The target is an HTH crp-type domain-containing protein from an unclassified Tenacibaculum.

Target sequence: MDKRLFEYLKLYTQKKNTNVIKLSHNELSKEIGTTREVISKILKQFELSGIVKLQFKQIELCKTDAYLE

Starting nanobody, numbered sequentially along the chain: QVQLQESGGGLVQPGGSLRLSCAASGFTISNYIVGWFRQAPGKEREFVAASWISKGLTNYADSVKGRFTISTDNAKNTVYLQMNSLNSGDTAVYYCAAVDDGYYSDDDEEGMKYWGQGTQVTVSS

A model of the two together, with the target as the first chain:
């Protein structure tokens, strides 16, 4: 689930030519096929890991190389 | 046990001001997002303002931006809503709500965990 959300955020930033995602957690949950609560928890884990920064109504992608093997 | 208690509601003339208080118990507000919502008769409850206290961030509904100010007093474990330039469209029951900021969701109302009982604000001449 975490990797799927990360790849979606990465694709979003590439398509929109921005590092800022202005999608709601509910919209992301529908795109990923999970619940809003799961999206919120994963995004918090991403923030603790430095992958994103969270502000009201926006998500900033800070690292594009997470989940590389 | 977590409780939120609103106070400071009342009757006020158009153009007037009012300050609402939300006193929290059972948790420390410094690690919370605390917000204000309102519900007018016959309408759905709507977002008014929120504070992400640990980050020092605030967010306001467009309809109140520039007129309302959310603030905190960590020593009193209390969040305030200063409402200026009130008009009849501001008449509603005002609710305080909170969620641990580690569980933040950008779904305004559905993202809140704890709710107060509400305080009535009536704007009439």
């Amino acid at each position: 689930m975490d990797k799927r959300l990360f790849e979606y955020l990465k694709l979003y930033t590439q398509k929109k030519n921005t590092n800022v995602i202005k999608l709601s957690h509910n919209e992301l949950s529908k795109e990923i096929g999970t619940t809003r609560e799961v999206i919120s928890k994963i995004l918090k884990q991403f923030e603790l890991s430095g992958i994103v920064k969270l502000q009201f109504k926006q998500i900033e992608l800070c690292k594009t190389d997470a989940y590389l093997e | 046990q977590v409780q939120l208690q609103e106070s400071g509601g009342g009757l006020v003339q158009p153009g007037g001001s009012l300050r609402l208080s939300c006193a929290a118990s059972g948790f420390t507000i410094s690690n919370y997002i605390v917000g204000w919502f309102r519900q007018a008769p016959g309408k759905e409850r709507e977002f008014v303002a929120a504070s992400w206290i640990s980050k020092g961030l605030t967010n306001y509904a467009d309809s109140v931006k520039g007129r309302f100010t959310i603030s905190t007093d960590n020593a009193k474990n209390t969040v305030y809503l200063q409402m200026n330039s009130l008009n009849s469209g501001d008449t509603a029951v005002y609710y305080c709500a909170a969620v641990d900021d580690g569980y933040y969701s950008d779904d305004d109302e559905e993202g809140m965990k704890y709710w107060g009982q509400g305080t009535q604000v009536t704007v009439s001449s």

All structures and outcomes here are computed, and none has been confirmed by experiment.

Does the I33L variant lose affinity for the target?

Prediction: Yes, a great deal of affinity is lost. The binder's Ile33, in CDR1, rests against Phe56 in a target loop. With leucine, the complex has no reliable structure. The two side chains are equally large and similarly hydrophobic but branch at different points, so shape probably matters here.

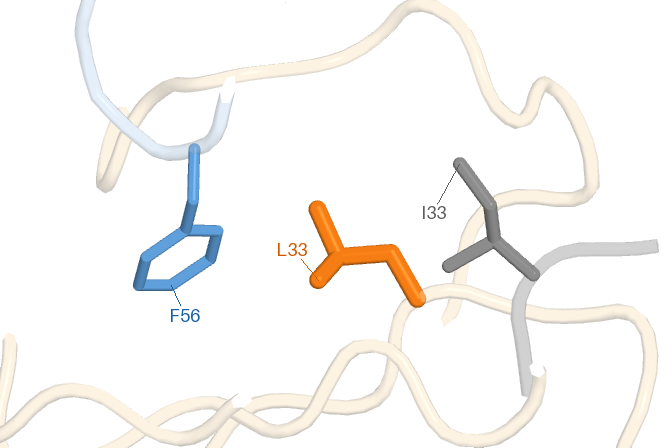
I33L beside target Phe56, with the old side chain in gray, the new one in orange and the target in blue. In every panel, a dashed line is a polar contact in that particular model; the text goes by what most predictions agree on, which may be fewer bonds.

Does D106Y together with D107E improve binding to the target?

Prediction: No, the pair makes binding worse. In CDR3, Asp106 lies against the target's Ser24, His25 and Lys57, hydrogen-bonding to the His25 backbone, while Asp107 forms a salt bridge with target Arg36. The new contacts are uncertain. Glutamate keeps the charge, so bulky tyrosine is the likelier cause, though this design cannot separate the swaps.

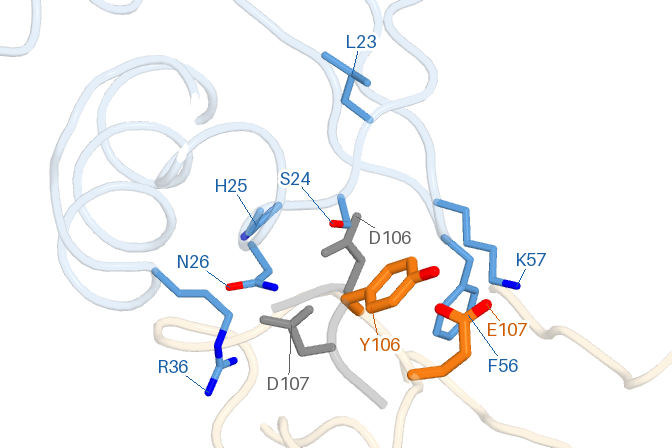
D106Y and D107E, with target residues including His25, Arg36 and Lys57.

Quick sanity check on N59Y: gain, loss, or wash?

Prediction: A large loss. Asn59, in CDR2, also touches target Phe56. The variant cannot be placed with confidence, but a plausible reading is that tyrosine needs more room than this site offers, even though aromatic rings often pair well.

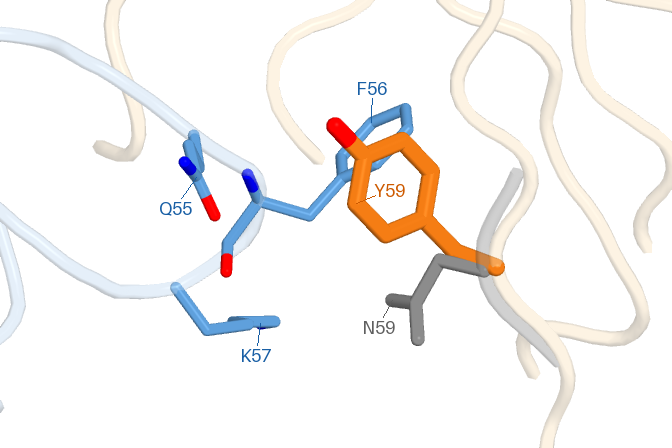
N59Y laid onto the earlier design's pose, near target Gln55, Phe56 and Lys57.

Does combining G102I and S105G hurt binding?

Prediction: No, binding is essentially unchanged. In CDR3, Ile102 only grazes target Lys44, as glycine does, and position 105 stays in light contact with the target. Nearby, the binder's Tyr104 trades its contacts with target Phe56 and Lys57 for one with Ser40. Binder Asp106 moves its hydrogen bond from the target's His25 backbone to that of Lys57, and binder Asp107 reaches Phe56. These shifts may cancel out, and the starting nanobody remains the best design so far.

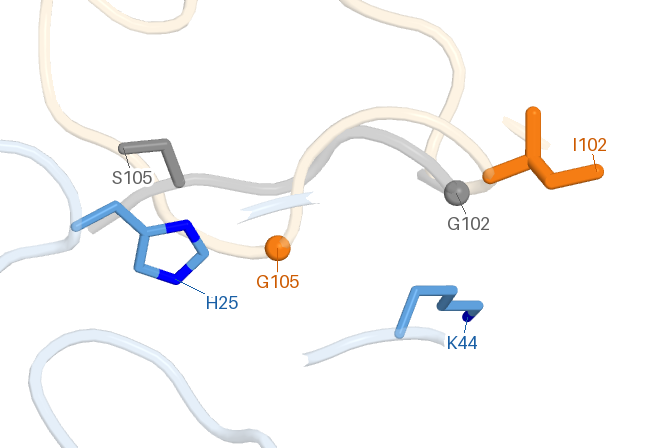
S105G and G102I near target His25 and Lys44, with the old binder laid onto the new pose.

Does the variant with D106N and D107H lose affinity for the target?

Prediction: Yes, affinity is lost. Both swaps remove a negative charge from CDR3 near the target's Arg36 and Lys57, and no dependable arrangement emerges. Asparagine may be a poorer partner for the target's His25 backbone, and histidine cannot keep the salt bridge to Arg36, but either swap could be responsible.

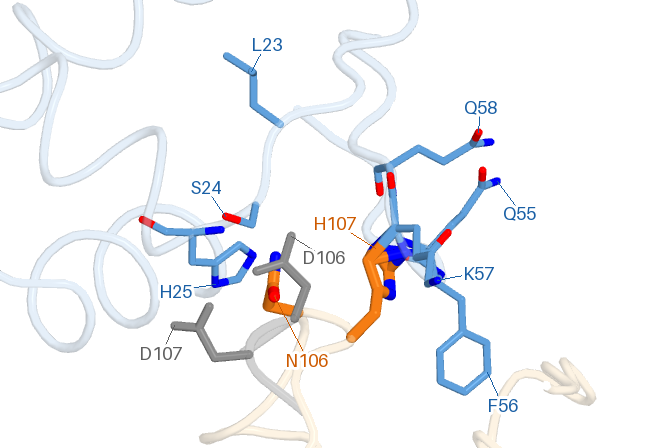
D106N and D107H, with target residues including Ser24, His25, Phe56 and Lys57.

Does W52Y improve binding to the target?

Prediction: No, it makes binding far worse. Trp52, in CDR2, spreads its double ring across the target's Leu54, Gln55 and Phe56. Where tyrosine would sit is unclear. Its single ring presumably covers too little of that stretch, which suggests that being aromatic is not enough.

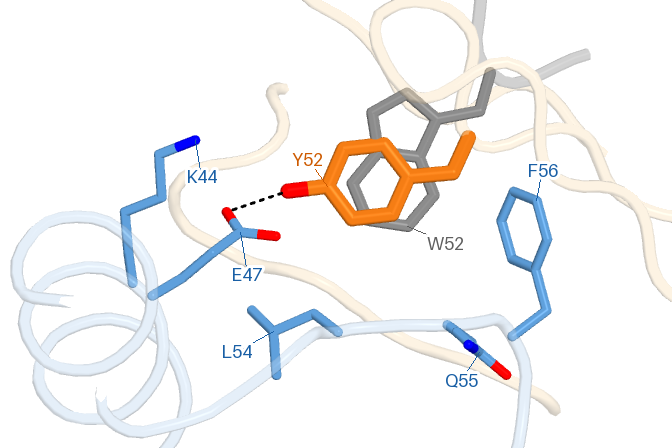
W52Y among target Lys44, Glu47, Leu54, Gln55 and Phe56.

Quick sanity check on S51G with W52T: gain, loss, or wash?

Prediction: A heavy loss. The binder's Ser51 only brushes target Phe56, whereas its neighbor Trp52 makes broad contact there. Threonine gives up most of that surface, and glycine may loosen CDR2. Both explanations are inferences, since the variant has no trustworthy bound structure.

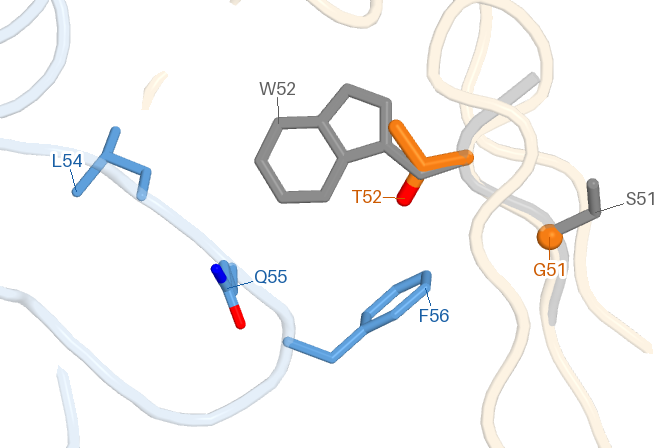
W52T and S51G laid onto the earlier design's pose, beside target Leu54, Gln55 and Phe56.

Does A50M together with W52V hurt binding?

Prediction: Yes, it hurts binding badly. The binder's Ala50 and Trp52 both meet target Phe56, and the contacts of their replacements are unresolved. A longer side chain at 50 apparently cannot make up for a shorter one at 52, and methionine might itself crowd a space that suits alanine.

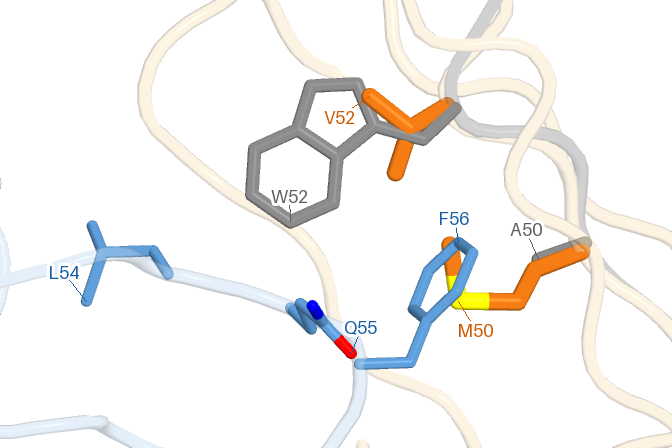
W52V and A50M laid onto the earlier design's pose, next to target Leu54, Gln55 and Phe56.

Does the variant with Y104N and E110Q lose affinity for the target?

Prediction: Yes, affinity drops. In CDR3, Tyr104 leans on target Phe56 and hydrogen-bonds to the Lys57 backbone, while Glu110 uses its own backbone to bond with target Arg36. The variant's placement is uncertain. Losing the ring could cost packing, and losing the charge could weaken attraction to Arg36.

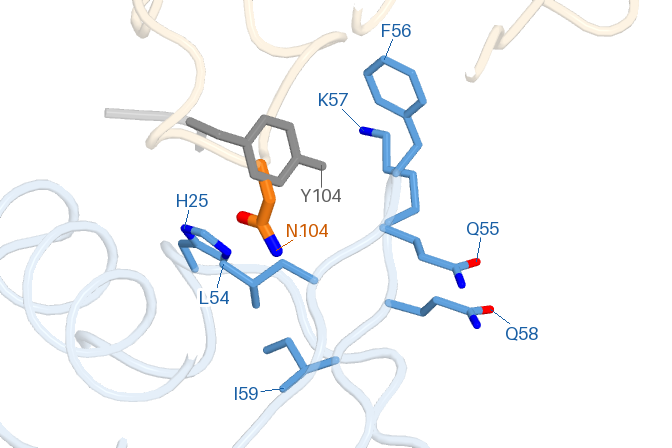
Y104N laid onto the earlier design's pose, with target residues including His25, Phe56 and Lys57.

Does D101L improve binding to the target?

Prediction: No, it makes binding worse. Asp101, in CDR3, hardly reaches target Lys44, and the leucine variant yields no reliable complex. The contacts do not explain this result, although the aspartate might help shape the loop.

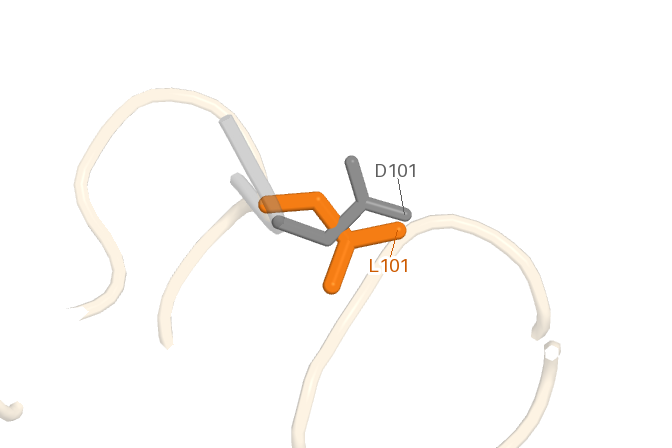
D101L, with no target residue close enough to be drawn.

Quick sanity check on W52Q: gain, loss, or wash?

Prediction: A large loss. Glutamine is flexible and polar, with no broad ring to lay over the target's Leu54, Gln55 and Phe56, and its own contacts cannot be pinned down. Alongside the tyrosine, threonine and valine designs, this points to a need for tryptophan's large, flat surface.

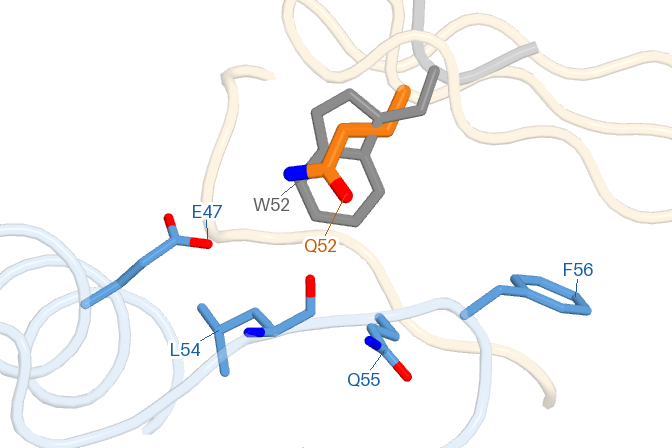
W52Q near target Glu47, Leu54, Gln55 and Phe56.

Does combining N31T and G102W hurt binding?

Prediction: No, it helps. Position 31, in CDR1, has no lasting contact with the target before or after the swap. In CDR3, Gly102 merely skims target Lys44, but Trp102 settles against both Lys44 and Leu48 on a target helix. A wide ring suits leucine and the hydrocarbon stem of lysine, and it may span a gap that the earlier isoleucine does not. That makes G102W the likelier contributor, although neither swap is tested alone. Both carry forward in the new best design so far.

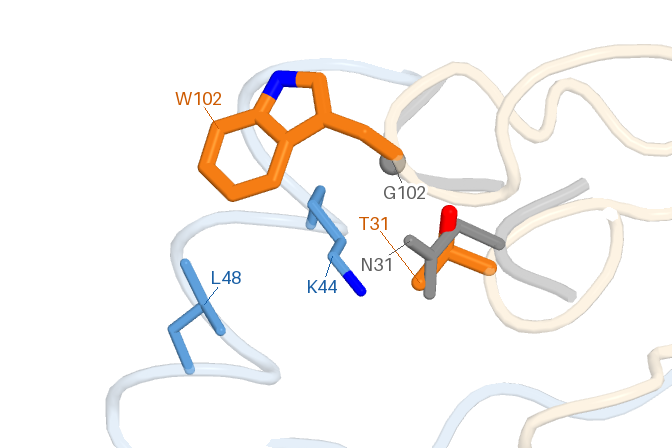
G102W and N31T, with target Lys44 and Leu48.

Does this design lose affinity for the target when I33T is added?

Prediction: Yes, affinity is lost. The binder's Thr33 still touches target Phe56, but binder Tyr104 loses its contact with target His25 and its hydrogen bond to the Lys57 backbone. Threonine branches like isoleucine yet is smaller and more polar, so it may support this cluster less well. Given the leucine result, both shape and hydrophobicity seem to count, and Ile33 stays.

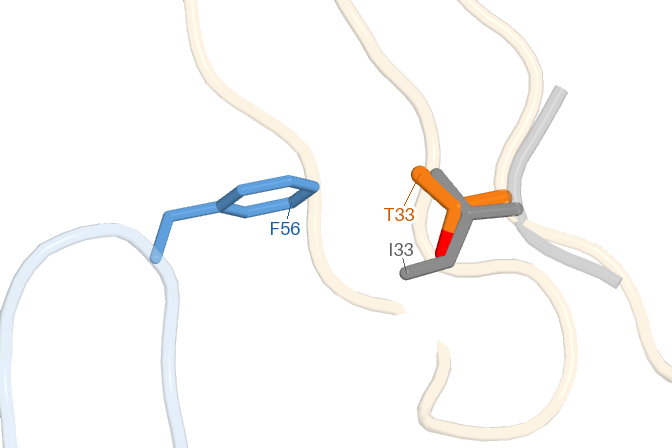
I33T beside target Phe56.

Does D107V improve binding to the target?

Prediction: Yes, by a wide margin. The binder's Asp107 forms a salt bridge with target Arg36, whereas Val107 joins the side chains around target Phe56. Its CDR3 neighbors change partners too. Ser105 gains hydrogen bonds to target Ser40 and, through its own backbone, to Arg36, and Asp106 gains one to the target's Asn26 backbone. Target Lys57 loses its bond to the binder's Asp106 backbone and its salt bridge with binder Asp108.

Charged groups pay a price for leaving water, so the added hydrophobic contact and new hydrogen bonds plausibly outweigh the lost salt bridges. The result also suggests that the earlier paired swaps at 106 and 107 do not suffer simply from lacking Asp107. D107V joins N31T and G102W in the best design so far.

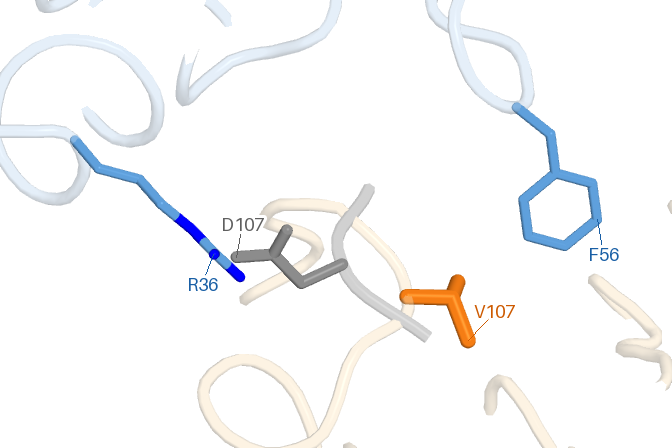
D107V with target Arg36 and Phe56.

Quick sanity check on I33F with N59V: gain, loss, or wash?

Prediction: A steep loss. The binder's Ile33 and Asn59 both border target Phe56, and once they are replaced the binding geometry is in doubt. Phenylalanine may overfill one site, while valine changes the shape and removes the polar group of the other. Their separate effects are unknown.

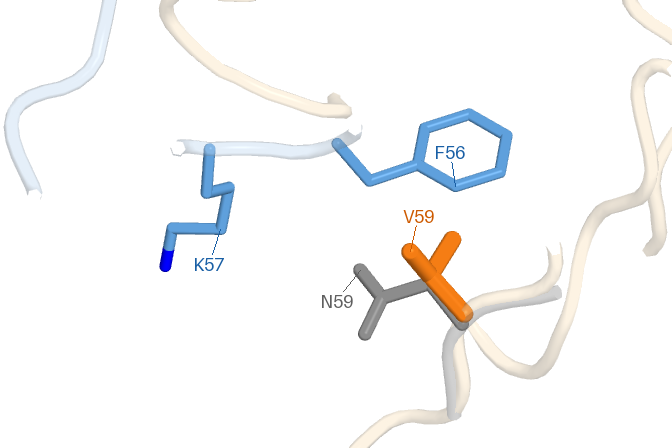
N59V laid onto the earlier design's pose, near target Phe56 and Lys57.

Does S51G together with D106T hurt binding?

Prediction: Yes, it hurts binding severely. In the best design so far, Asp106 nestles against the target's Ser24, His25 and Arg36, hydrogen-bonds to the His25 and Asn26 backbones, and forms a salt bridge with Arg36. The variant has no dependable pose, but a neutral hydroxyl is unlikely to do all the work of a carboxylate. Binder Ser51 has only a glancing contact with target Phe56, though glycine there could add to the cost by making CDR2 more flexible.

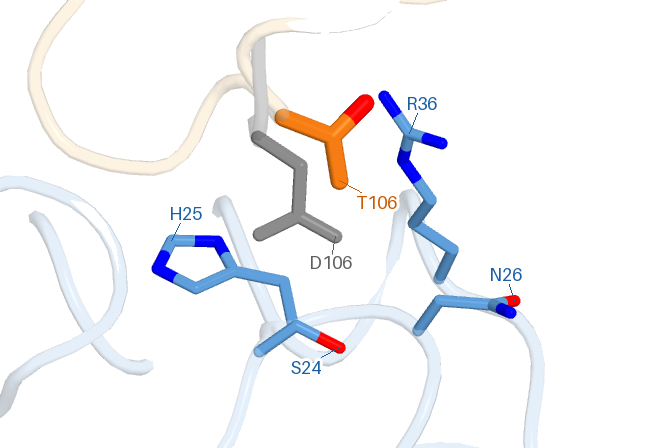
D106T laid onto the earlier design's pose, among target Ser24, His25, Asn26 and Arg36.

Does the variant with Y104N and D106Y lose affinity for the target?

Prediction: Yes, affinity falls sharply. Before the swaps, the binder's Tyr104 contacts target His25 and Phe56 and bonds to the Lys57 backbone, while binder Asp106 holds the polar network just described. What replaces these contacts is unclear. A ring at 106 apparently cannot stand in for one at 104, and it also removes a charge next to target Arg36. Neither swap is kept.

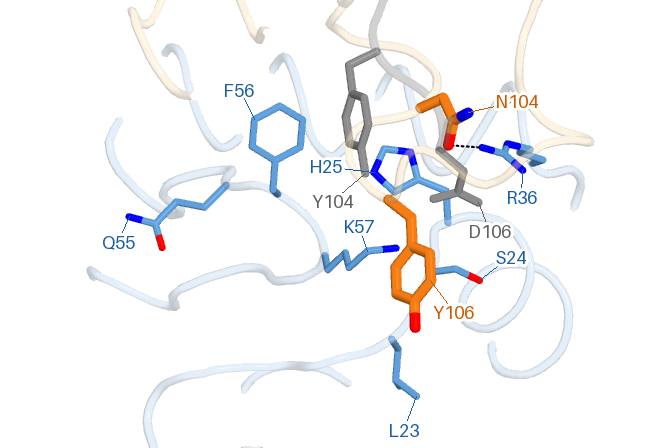
D106Y and Y104N, with target residues including His25, Arg36, Phe56 and Lys57.

The best design overall carries N31T, G102W and D107V. It is predicted to bind far better than the starting nanobody, and its interface is modelled with confidence.

Final sequence: QVQLQESGGGLVQPGGSLRLSCAASGFTISTYIVGWFRQAPGKEREFVAASWISKGLTNYADSVKGRFTISTDNAKNTVYLQMNSLNSGDTAVYYCAAVDDWYYSDVDEEGMKYWGQGTQVTVSS

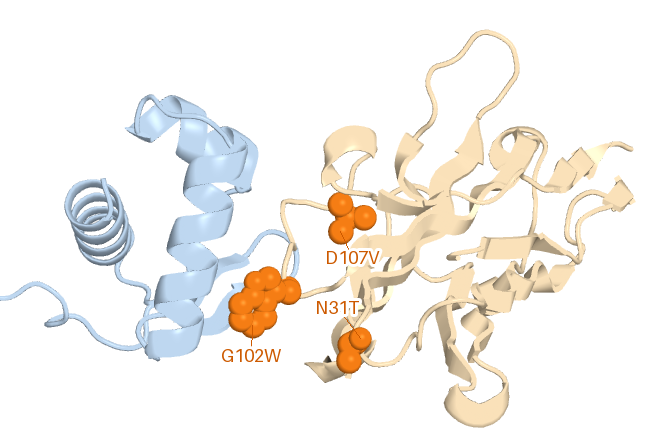
The whole final complex, with the target in pale blue, the binder in pale orange and the side chains that differ from the start as orange spheres.

Against this target, the predictions favor a binder that closely surrounds Phe56. The binder's Ile33, Ala50, Trp52, Leu57, Asn59, Tyr104 and Val107 share that job. Single swaps support isoleucine at 33, tryptophan at 52, compact asparagine over tyrosine at 59, and hydrophobic valine over aspartate at 107. A large ring at binder position 102 appears to extend the interface onto the target's Lys44 and Leu48, although that evidence comes paired with N31T.

Around this core, the favored design matches the target's polar groups. Binder Lys55 pairs with target Glu47, and binder Ser105 hydrogen-bonds to target Arg36 and Ser40. The binder's acidic Asp106, Asp108 and Glu110 form salt bridges with Arg36. A short acid seems especially suited to 106, where it also reaches the target's backbone, though that position is only ever changed alongside another.

The predictions argue against shrinking the binder's Trp52, adding bulky rings beside target Phe56, or giving up binder Tyr104 and Asp106. They also warn against assuming that a swap is safe because it looks conservative, like I33L, or lies at the edge of the interface, like D101L.